Q: The target is the putative septation protein SpoVG from Mycoplasmatota, with this sequence: MQVTDVKIRKISGESRLRGVASITFDNSFVLNDIRVIEGARGIFIAMPSRKTTKGTFRDIAHPVNTETRQIIEECIKVKYQDLLDNPVEEEHEK

The starting minibinder is: GPEEEEQLREYVRSQEQNLPPSFRRIENGPDVTRLRRIVPVRFKGFVKTYEVIVELDKNGNILDIIFIQIGEIPESEAAQQ

Predicted structure:
Amino acid sequence: MQVTDVKIRKISGESRLRGVASITFDNSFVLNDIRVIEGARGIFIAMPSRKTTKGTFRDIAHPVNTETRQIIEECIKVKYQDLLDNPVEEEHEK
Amino acid sequence: GPEEEEQLREYVRSQEQNLPPSFRRIENGPDVTRLRRIVPVRFKGFVKTYEVIVELDKNGNILDIIFIQIGEIPESEAAQQ
């Protein structure tokens, strides 16, 4: 399973939420609404989740091993840093 | 604002030794554990809903407490119970 695309919508402001990411695997499967968050140890991601009828939260999707989580995080971190370094490249969504 | 964040931070620290079951573990890297809860907070005129994420080191110490606003409604609507 390979990451074949990463898109991030940056969020500006005072919040620790830095962006919302979409990641595509094998040109075949997309996972939306991954949150890009700045923590004490750097950027991390939070998988999309929903509130259950019991009032708890459950991830809609998640990696099932550490290696996969790290691959996803690294790909998103690289894209996020690229967006910080090259803001003019996107010409900023009108 | 900073005042609201300080109140939430103190709340989370008061729960540290007895984090309630409503805090759910997010799967994390090998040296950081992250817990998440949705918390409504009252302000004058409205209720803001926050996603609160607590970062812990491998010894269970709080590294950070992160607040992300995910909703806001007028207090008059929130008080209709």

A: The structures and binding effects discussed here are all inferred by computation, not measured.

Q: What happens when the binder's arginine 34 and isoleucine 68 both change to tyrosine?

A: Predicted affinity decreases, so the starting sequence remains the working design. There, Arg34 on the second strand lies against the target's Phe44, and Ile68 on the fourth meets the target's Leu17 and Ile37. The mutant cannot be placed reliably. Tyrosine may be too bulky for that aliphatic patch, but either mutation could be responsible.

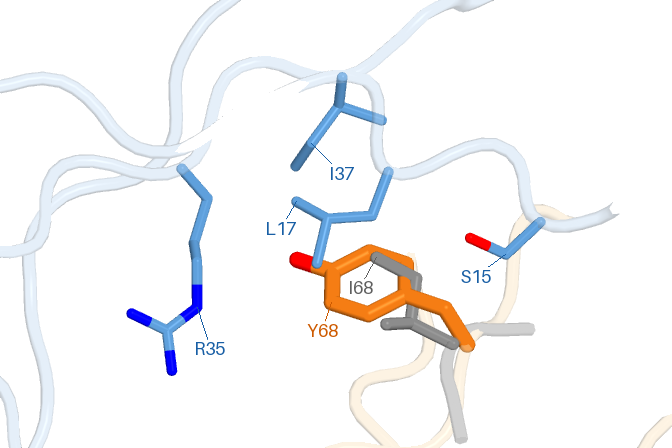
Isoleucine 68 to tyrosine near the target's Leu17 and Ile37, with the old side chain gray, the new one orange and target residues blue. Dashes in these pictures mark polar contacts in a single prediction; the description keeps to bonds found in a majority of the models.

Q: What about arginine 24 to leucine, phenylalanine 67 to tryptophan and isoleucine 68 to serine?

A: Predicted affinity decreases sharply, and no dependable binding position emerges. Of these binder residues, only Ile68 has steady target contacts in the working design. A small, polar serine would probably leave the target's Leu17 and Ile37 poorly covered, though the other mutations may affect the binder's own fold.

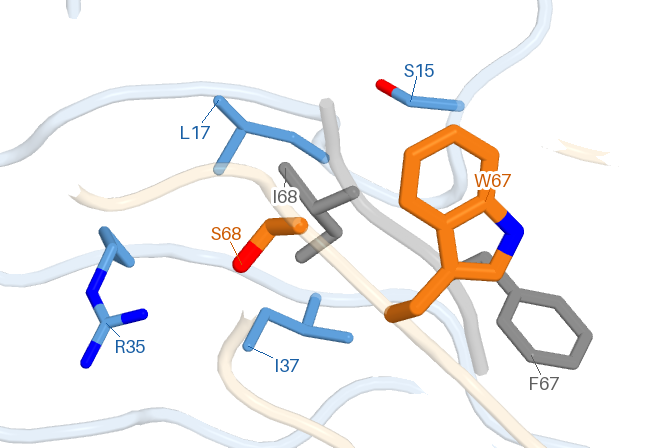
Isoleucine 68 to serine and phenylalanine 67 to tryptophan, with the target's Leu17 and Ile37.

Q: And arginine 34 to tyrosine with isoleucine 66 to arginine?

A: There is a large decrease in predicted affinity, with an uncertain binding mode. The binder's Ile66, on the fourth strand, nestles against the target's Arg16, Ile37 and Phe44. Arginine would bring positive charge into a largely hydrophobic site beside another arginine. That is a plausible cost, although Tyr34 may add to it.

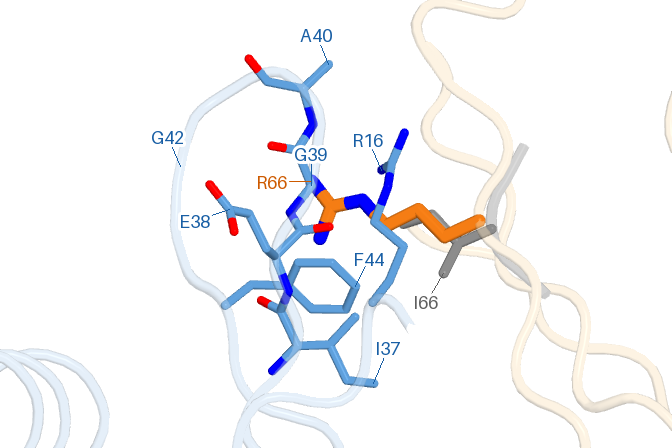
Isoleucine 66 to arginine, overlaid on the working design's pose, near the target's Arg16, Ile37 and Phe44.

Q: How does a mutant with glutamate 27 to aspartate, aspartate 31 to tryptophan and isoleucine 53 to lysine fare?

A: Its predicted affinity decreases steeply, and its placement is unresolved. In the working design, Glu27 rests against the target's Arg69 and hydrogen-bonds to it through the backbone, while the loop residue Asp31 only grazes the target's Arg41. Ile53, on the third strand, covers the target's Phe44, so burying a charged lysine there is one likely problem.

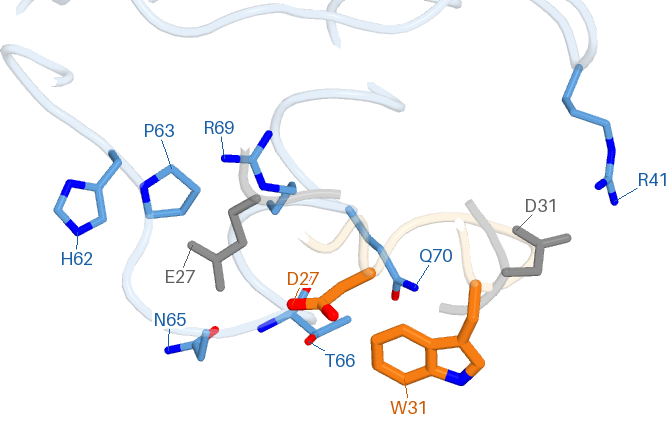
Glutamate 27 to aspartate and aspartate 31 to tryptophan, overlaid on the working design's pose, with the target's Arg41 and Arg69.

Q: What does arginine 24 to lysine do alongside arginine 34 to tyrosine?

A: The pair decreases predicted affinity. Neither arginine nor lysine at binder position 24 holds a steady target contact here, and Tyr34 lies against the target's Phe44 just as Arg34 does. These contacts leave the decrease unexplained.

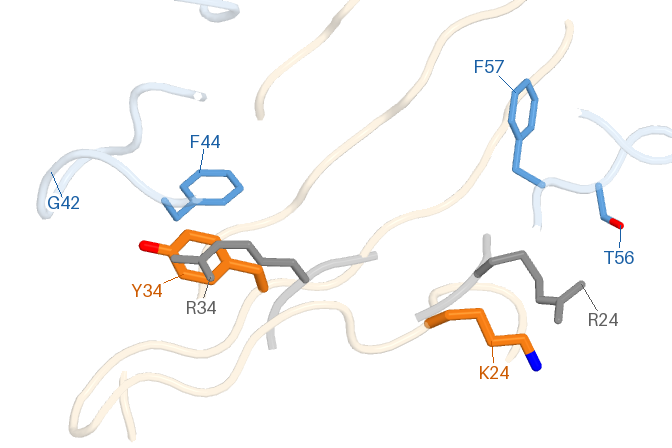
Arginine 34 to tyrosine and arginine 24 to lysine, with the target's Phe44 and Phe57.

Q: Suppose glutamate 27 changes to tyrosine and isoleucine 66 to glutamate?

A: A large decrease in predicted affinity follows, without a trustworthy model of the complex. Glutamate at 66 could in principle pair with the target's Arg16, but it would also replace hydrophobic contact with Ile37 and Phe44, which may matter more. Tyr27 could separately disturb the contact with the target's Arg69.

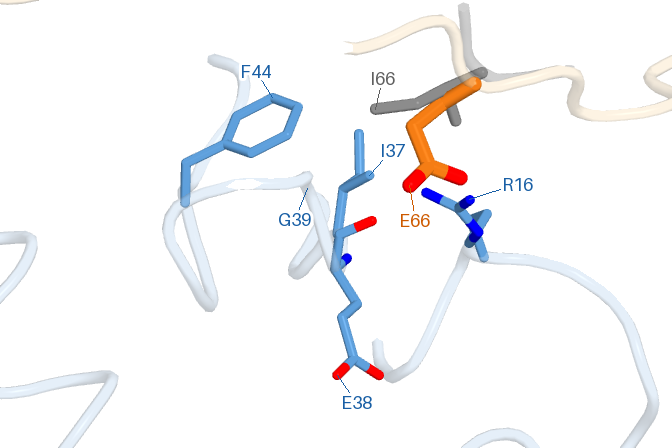
Isoleucine 66 to glutamate, overlaid on the working design's pose, beside the target's Arg16, Ile37 and Phe44.

Q: What about arginine 24 to phenylalanine, glutamate 55 to tyrosine and aspartate 64 to tryptophan?

A: Predicted affinity decreases greatly, and the mutant finds no clear position. Arg24 has no steady partner to lose. However, the binder's Glu55 sits against the target's Gly39 and hydrogen-bonds to the backbone of Ala40, while Asp64 touches Ala40 and forms a salt bridge with the target's Arg16. Aromatic rings would give up that charge pairing and might crowd the target's loop.

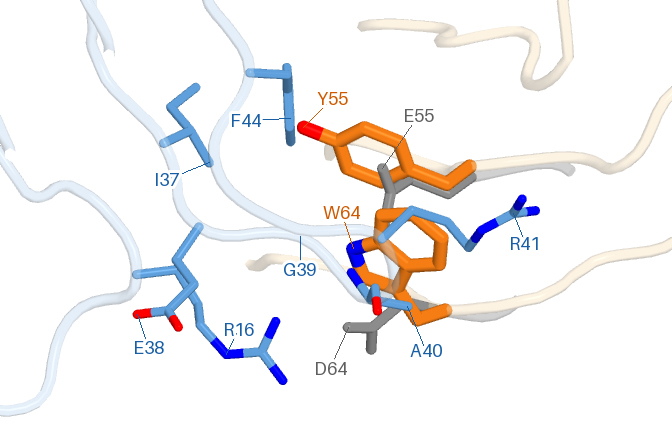
Aspartate 64 to tryptophan and glutamate 55 to tyrosine, overlaid on the working design's pose, near the target's Arg16, Gly39 and Ala40.

Q: What comes of proline 21 to glutamate with arginine 36 to glutamate?

A: Predicted affinity increases, and this mutant becomes the working design. Position 21, in a binder loop, has no steady target contact before or after. On the second strand, Arg36 gives up its salt bridge with the target's Asp59, and Glu36 forms one with the target's Arg35. The binder's Arg24 now pairs with Asp59 instead. Having a partner for both target charges may explain the gain, though Glu21 could contribute.

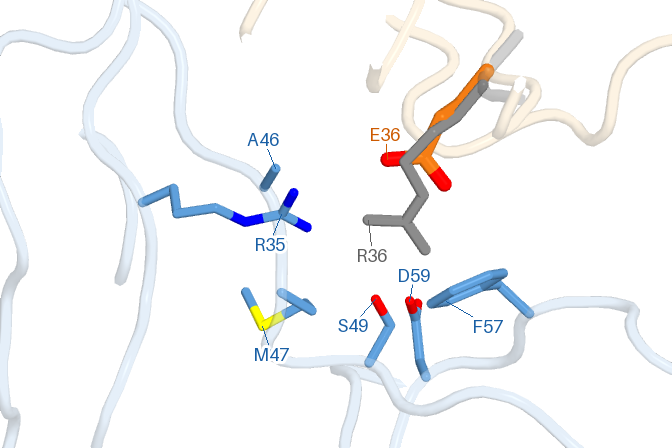
Arginine 36 to glutamate, with the target's Arg35 and Asp59.

Q: On that background, what about glutamate 27 to aspartate, isoleucine 53 to leucine and glutamate 55 to lysine?

A: Predicted affinity decreases heavily, with the binding arrangement left in doubt. Aspartate shortens the side chain lying against the target's Arg69, and leucine alters the shape presented to its Phe44. Lysine reverses the charge beside the target's Gly39 and Ala40 and would probably lose the hydrogen bond to that backbone. Their separate effects are unknown.

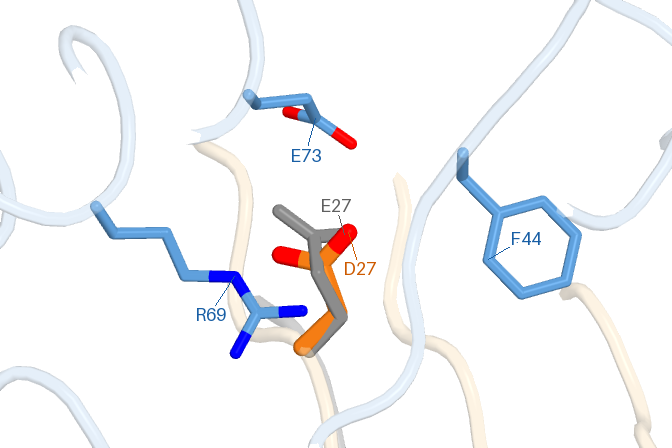
Glutamate 27 to aspartate, overlaid on the working design's pose, with the target's Phe44, Arg69 and Glu73.

Q: And aspartate 31 to threonine with isoleucine 53 to aspartate?

A: The result is a major decrease in predicted affinity and no reliable docking position. The binder's Asp31 has only a glancing contact with the target's Arg41, so suspicion falls more on position 53. Like lysine earlier, aspartate would put a charge where isoleucine covers the target's Phe44 ring.

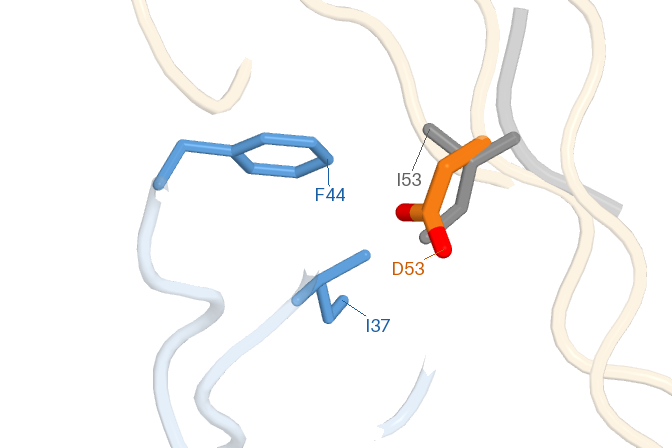
Isoleucine 53 to aspartate near the target's Ile37 and Phe44.

Q: How does valine 41 to leucine with glutamate 51 to aspartate compare?

A: It increases predicted affinity, and both mutations join the working design. Binder position 41, on the second strand, stays without a steady target contact. On the third strand, Asp51 preserves the salt bridge that Glu51 makes with the target's Arg35. The shorter side chain might hold it with less freedom of motion, or leucine might support the fold, but the contacts do not settle this.

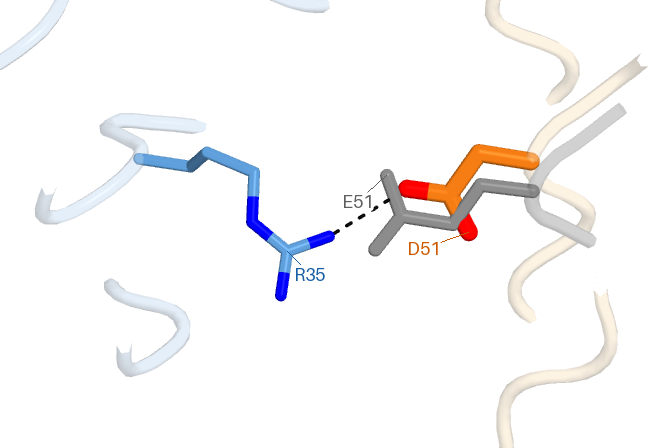
Glutamate 51 to aspartate beside the target's Arg35.

Q: What happens with glutamate 27 to aspartate and isoleucine 66 to histidine?

A: Predicted affinity decreases by a wide margin. Asp27 gains a salt bridge with the target's Arg69, but loses the contact Glu27 has with Phe44 in this working design and stays near the like-charged Glu73. His66 still touches the target's Arg16, Ile37 and Phe44, while the binder's Asp64 loses touch with Ala40. A polar ring may suit this site poorly even when it meets the same neighbours.

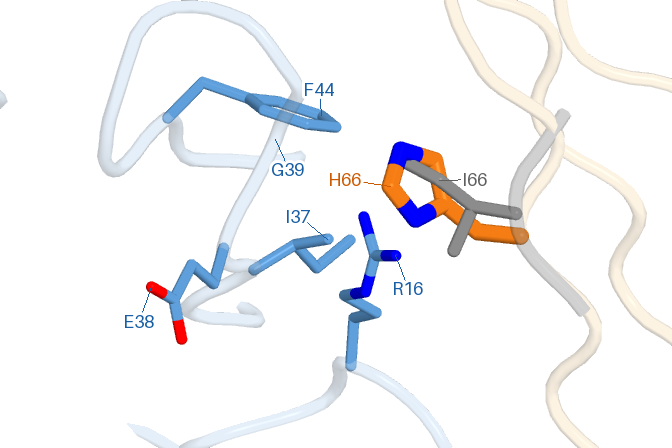
Isoleucine 66 to histidine among the target's Arg16, Ile37 and Phe44.

Q: What about arginine 24 to alanine with glutamate 55 to lysine?

A: A steep decrease in predicted affinity comes with an ill-defined complex. The binder's Arg24 now lies against the target's Phe57 and pairs with Asp59, despite being near the positive Arg35. Alanine can supply neither that reach nor that charge. Lys55 again threatens the hydrogen bond to the target's Ala40, so both mutations could be costly.

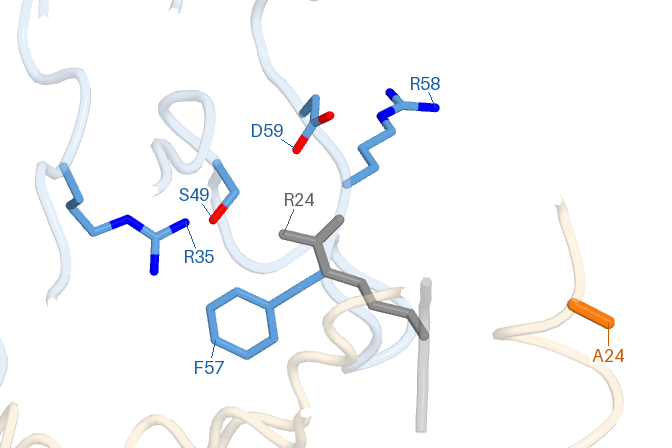
Arginine 24 to alanine, overlaid on the working design's pose, with the target's Arg35, Phe57 and Asp59.

Q: And if aspartate 57 and aspartate 64 both change to tyrosine?

A: Predicted affinity again decreases sharply, and the mutant's position is uncertain. Asp57 is in a binder loop with no steady target partner. Tyr64, like the earlier tryptophan, cannot keep the salt bridge with the target's Arg16, which suggests that a small acid suits this spot.

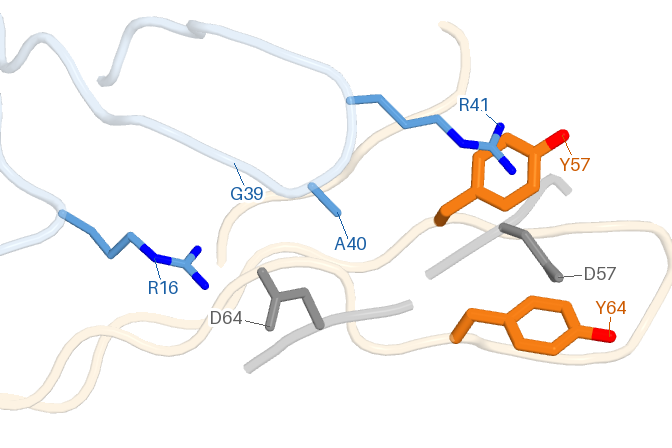
Aspartate 64 to tyrosine and aspartate 57 to tyrosine, overlaid on the working design's pose, with the target's Arg16 and Ala40.

Q: What do aspartate 51 to asparagine and isoleucine 53 to methionine do?

A: Together they decrease predicted affinity. Neutral Asn51 loses the salt bridge with the target's Arg35 and only brushes it and Phe57. Met53 keeps the target's Phe44 and also reaches Ile37, but the binder's Ile68 loses its own contact with Ile37. The methionine may therefore only redistribute hydrophobic contact while a charge pair is lost.

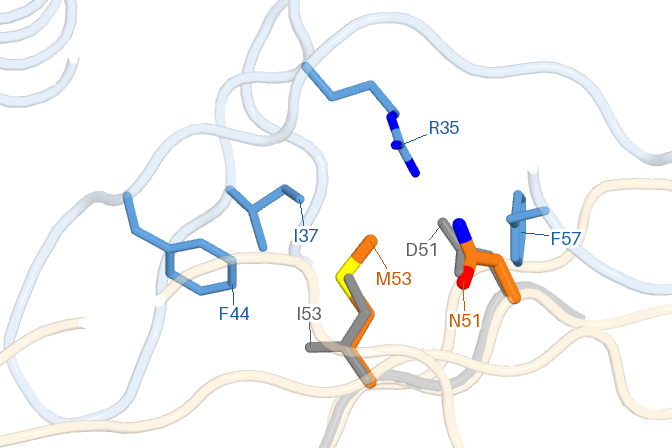
Isoleucine 53 to methionine and aspartate 51 to asparagine, with the target's Arg35, Ile37, Phe44 and Phe57.

Q: What about glutamine 7 to leucine, glutamate 27 to serine and glycine 29 to threonine?

A: Predicted affinity increases, and all three enter the working design. Binder positions 7, in the first helix, and 29, on the first strand, have no steady target contacts either way. Ser27 gives up glutamate's packing against the target's Phe44 and Arg69, only skimming the latter, but removes a negative charge near Glu73. The binder's Arg24 also gains a hydrogen bond to the backbone of the target's Phe57. Reduced repulsion may help, as may threonine's preference for strands.

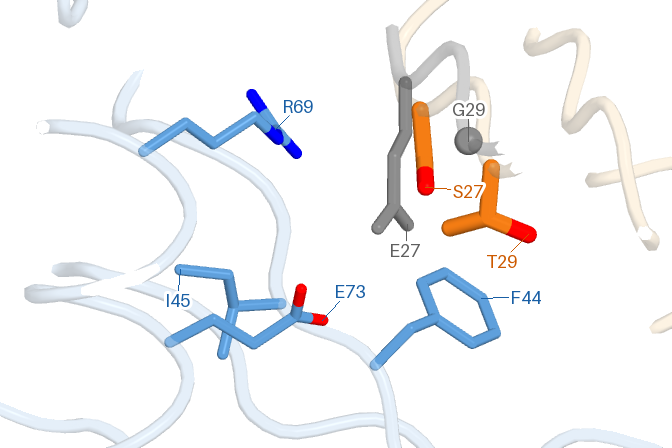
Glutamate 27 to serine and glycine 29 to threonine, with the target's Phe44, Arg69 and Glu73.

Q: Which design is best overall?

A: That last mutant, with a confidently modelled interface and a large increase in predicted affinity over the start. It carries Leu7, Glu21, Ser27, Thr29, Glu36, Leu41 and Asp51, and its sequence is: GPEEEELLREYVRSQEQNLPESFRRISNTPDVTRLERIVPLRFKGFVKTYDVIVELDKNGNILDIIFIQIGEIPESEAAQQ

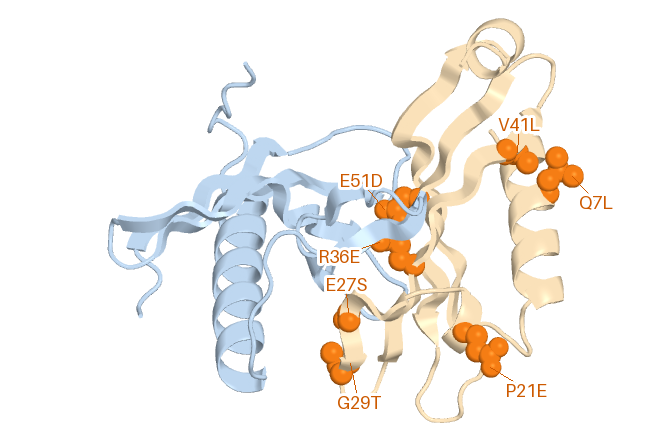
The final complex, with the target pale blue, the binder pale orange and side chains that differ from the start as orange spheres.

Q: What does this target want from a binder?

A: The predictions favor a hydrophobic centre, with the binder's Ile53, Ile66 and Ile68 covering the target's Leu17, Ile37 and Phe44. Around it, the binder's Arg34 lies against Phe44, Ile38 against Phe57, and Val32 and Leu63 against Arg41, while the backbone of Ile26 hydrogen-bonds to Arg69.

They also favor matched polar partners at the edges: acids at binder positions 36 and 51 for the target's Arg35, arginine at 24 for Asp59 and Phe57, aspartate at 64 for Arg16, and glutamate at 55 for the Ala40 backbone. A small neutral residue at 27 appears to suit the area near Glu73.

Since the mutations come in groups, individual preferences remain inferences. The pattern argues against charged or polar residues at the central isoleucines, aromatic replacements at 34, 55, 64 or 68, and removing or reversing the charges at 51, 55 and 64.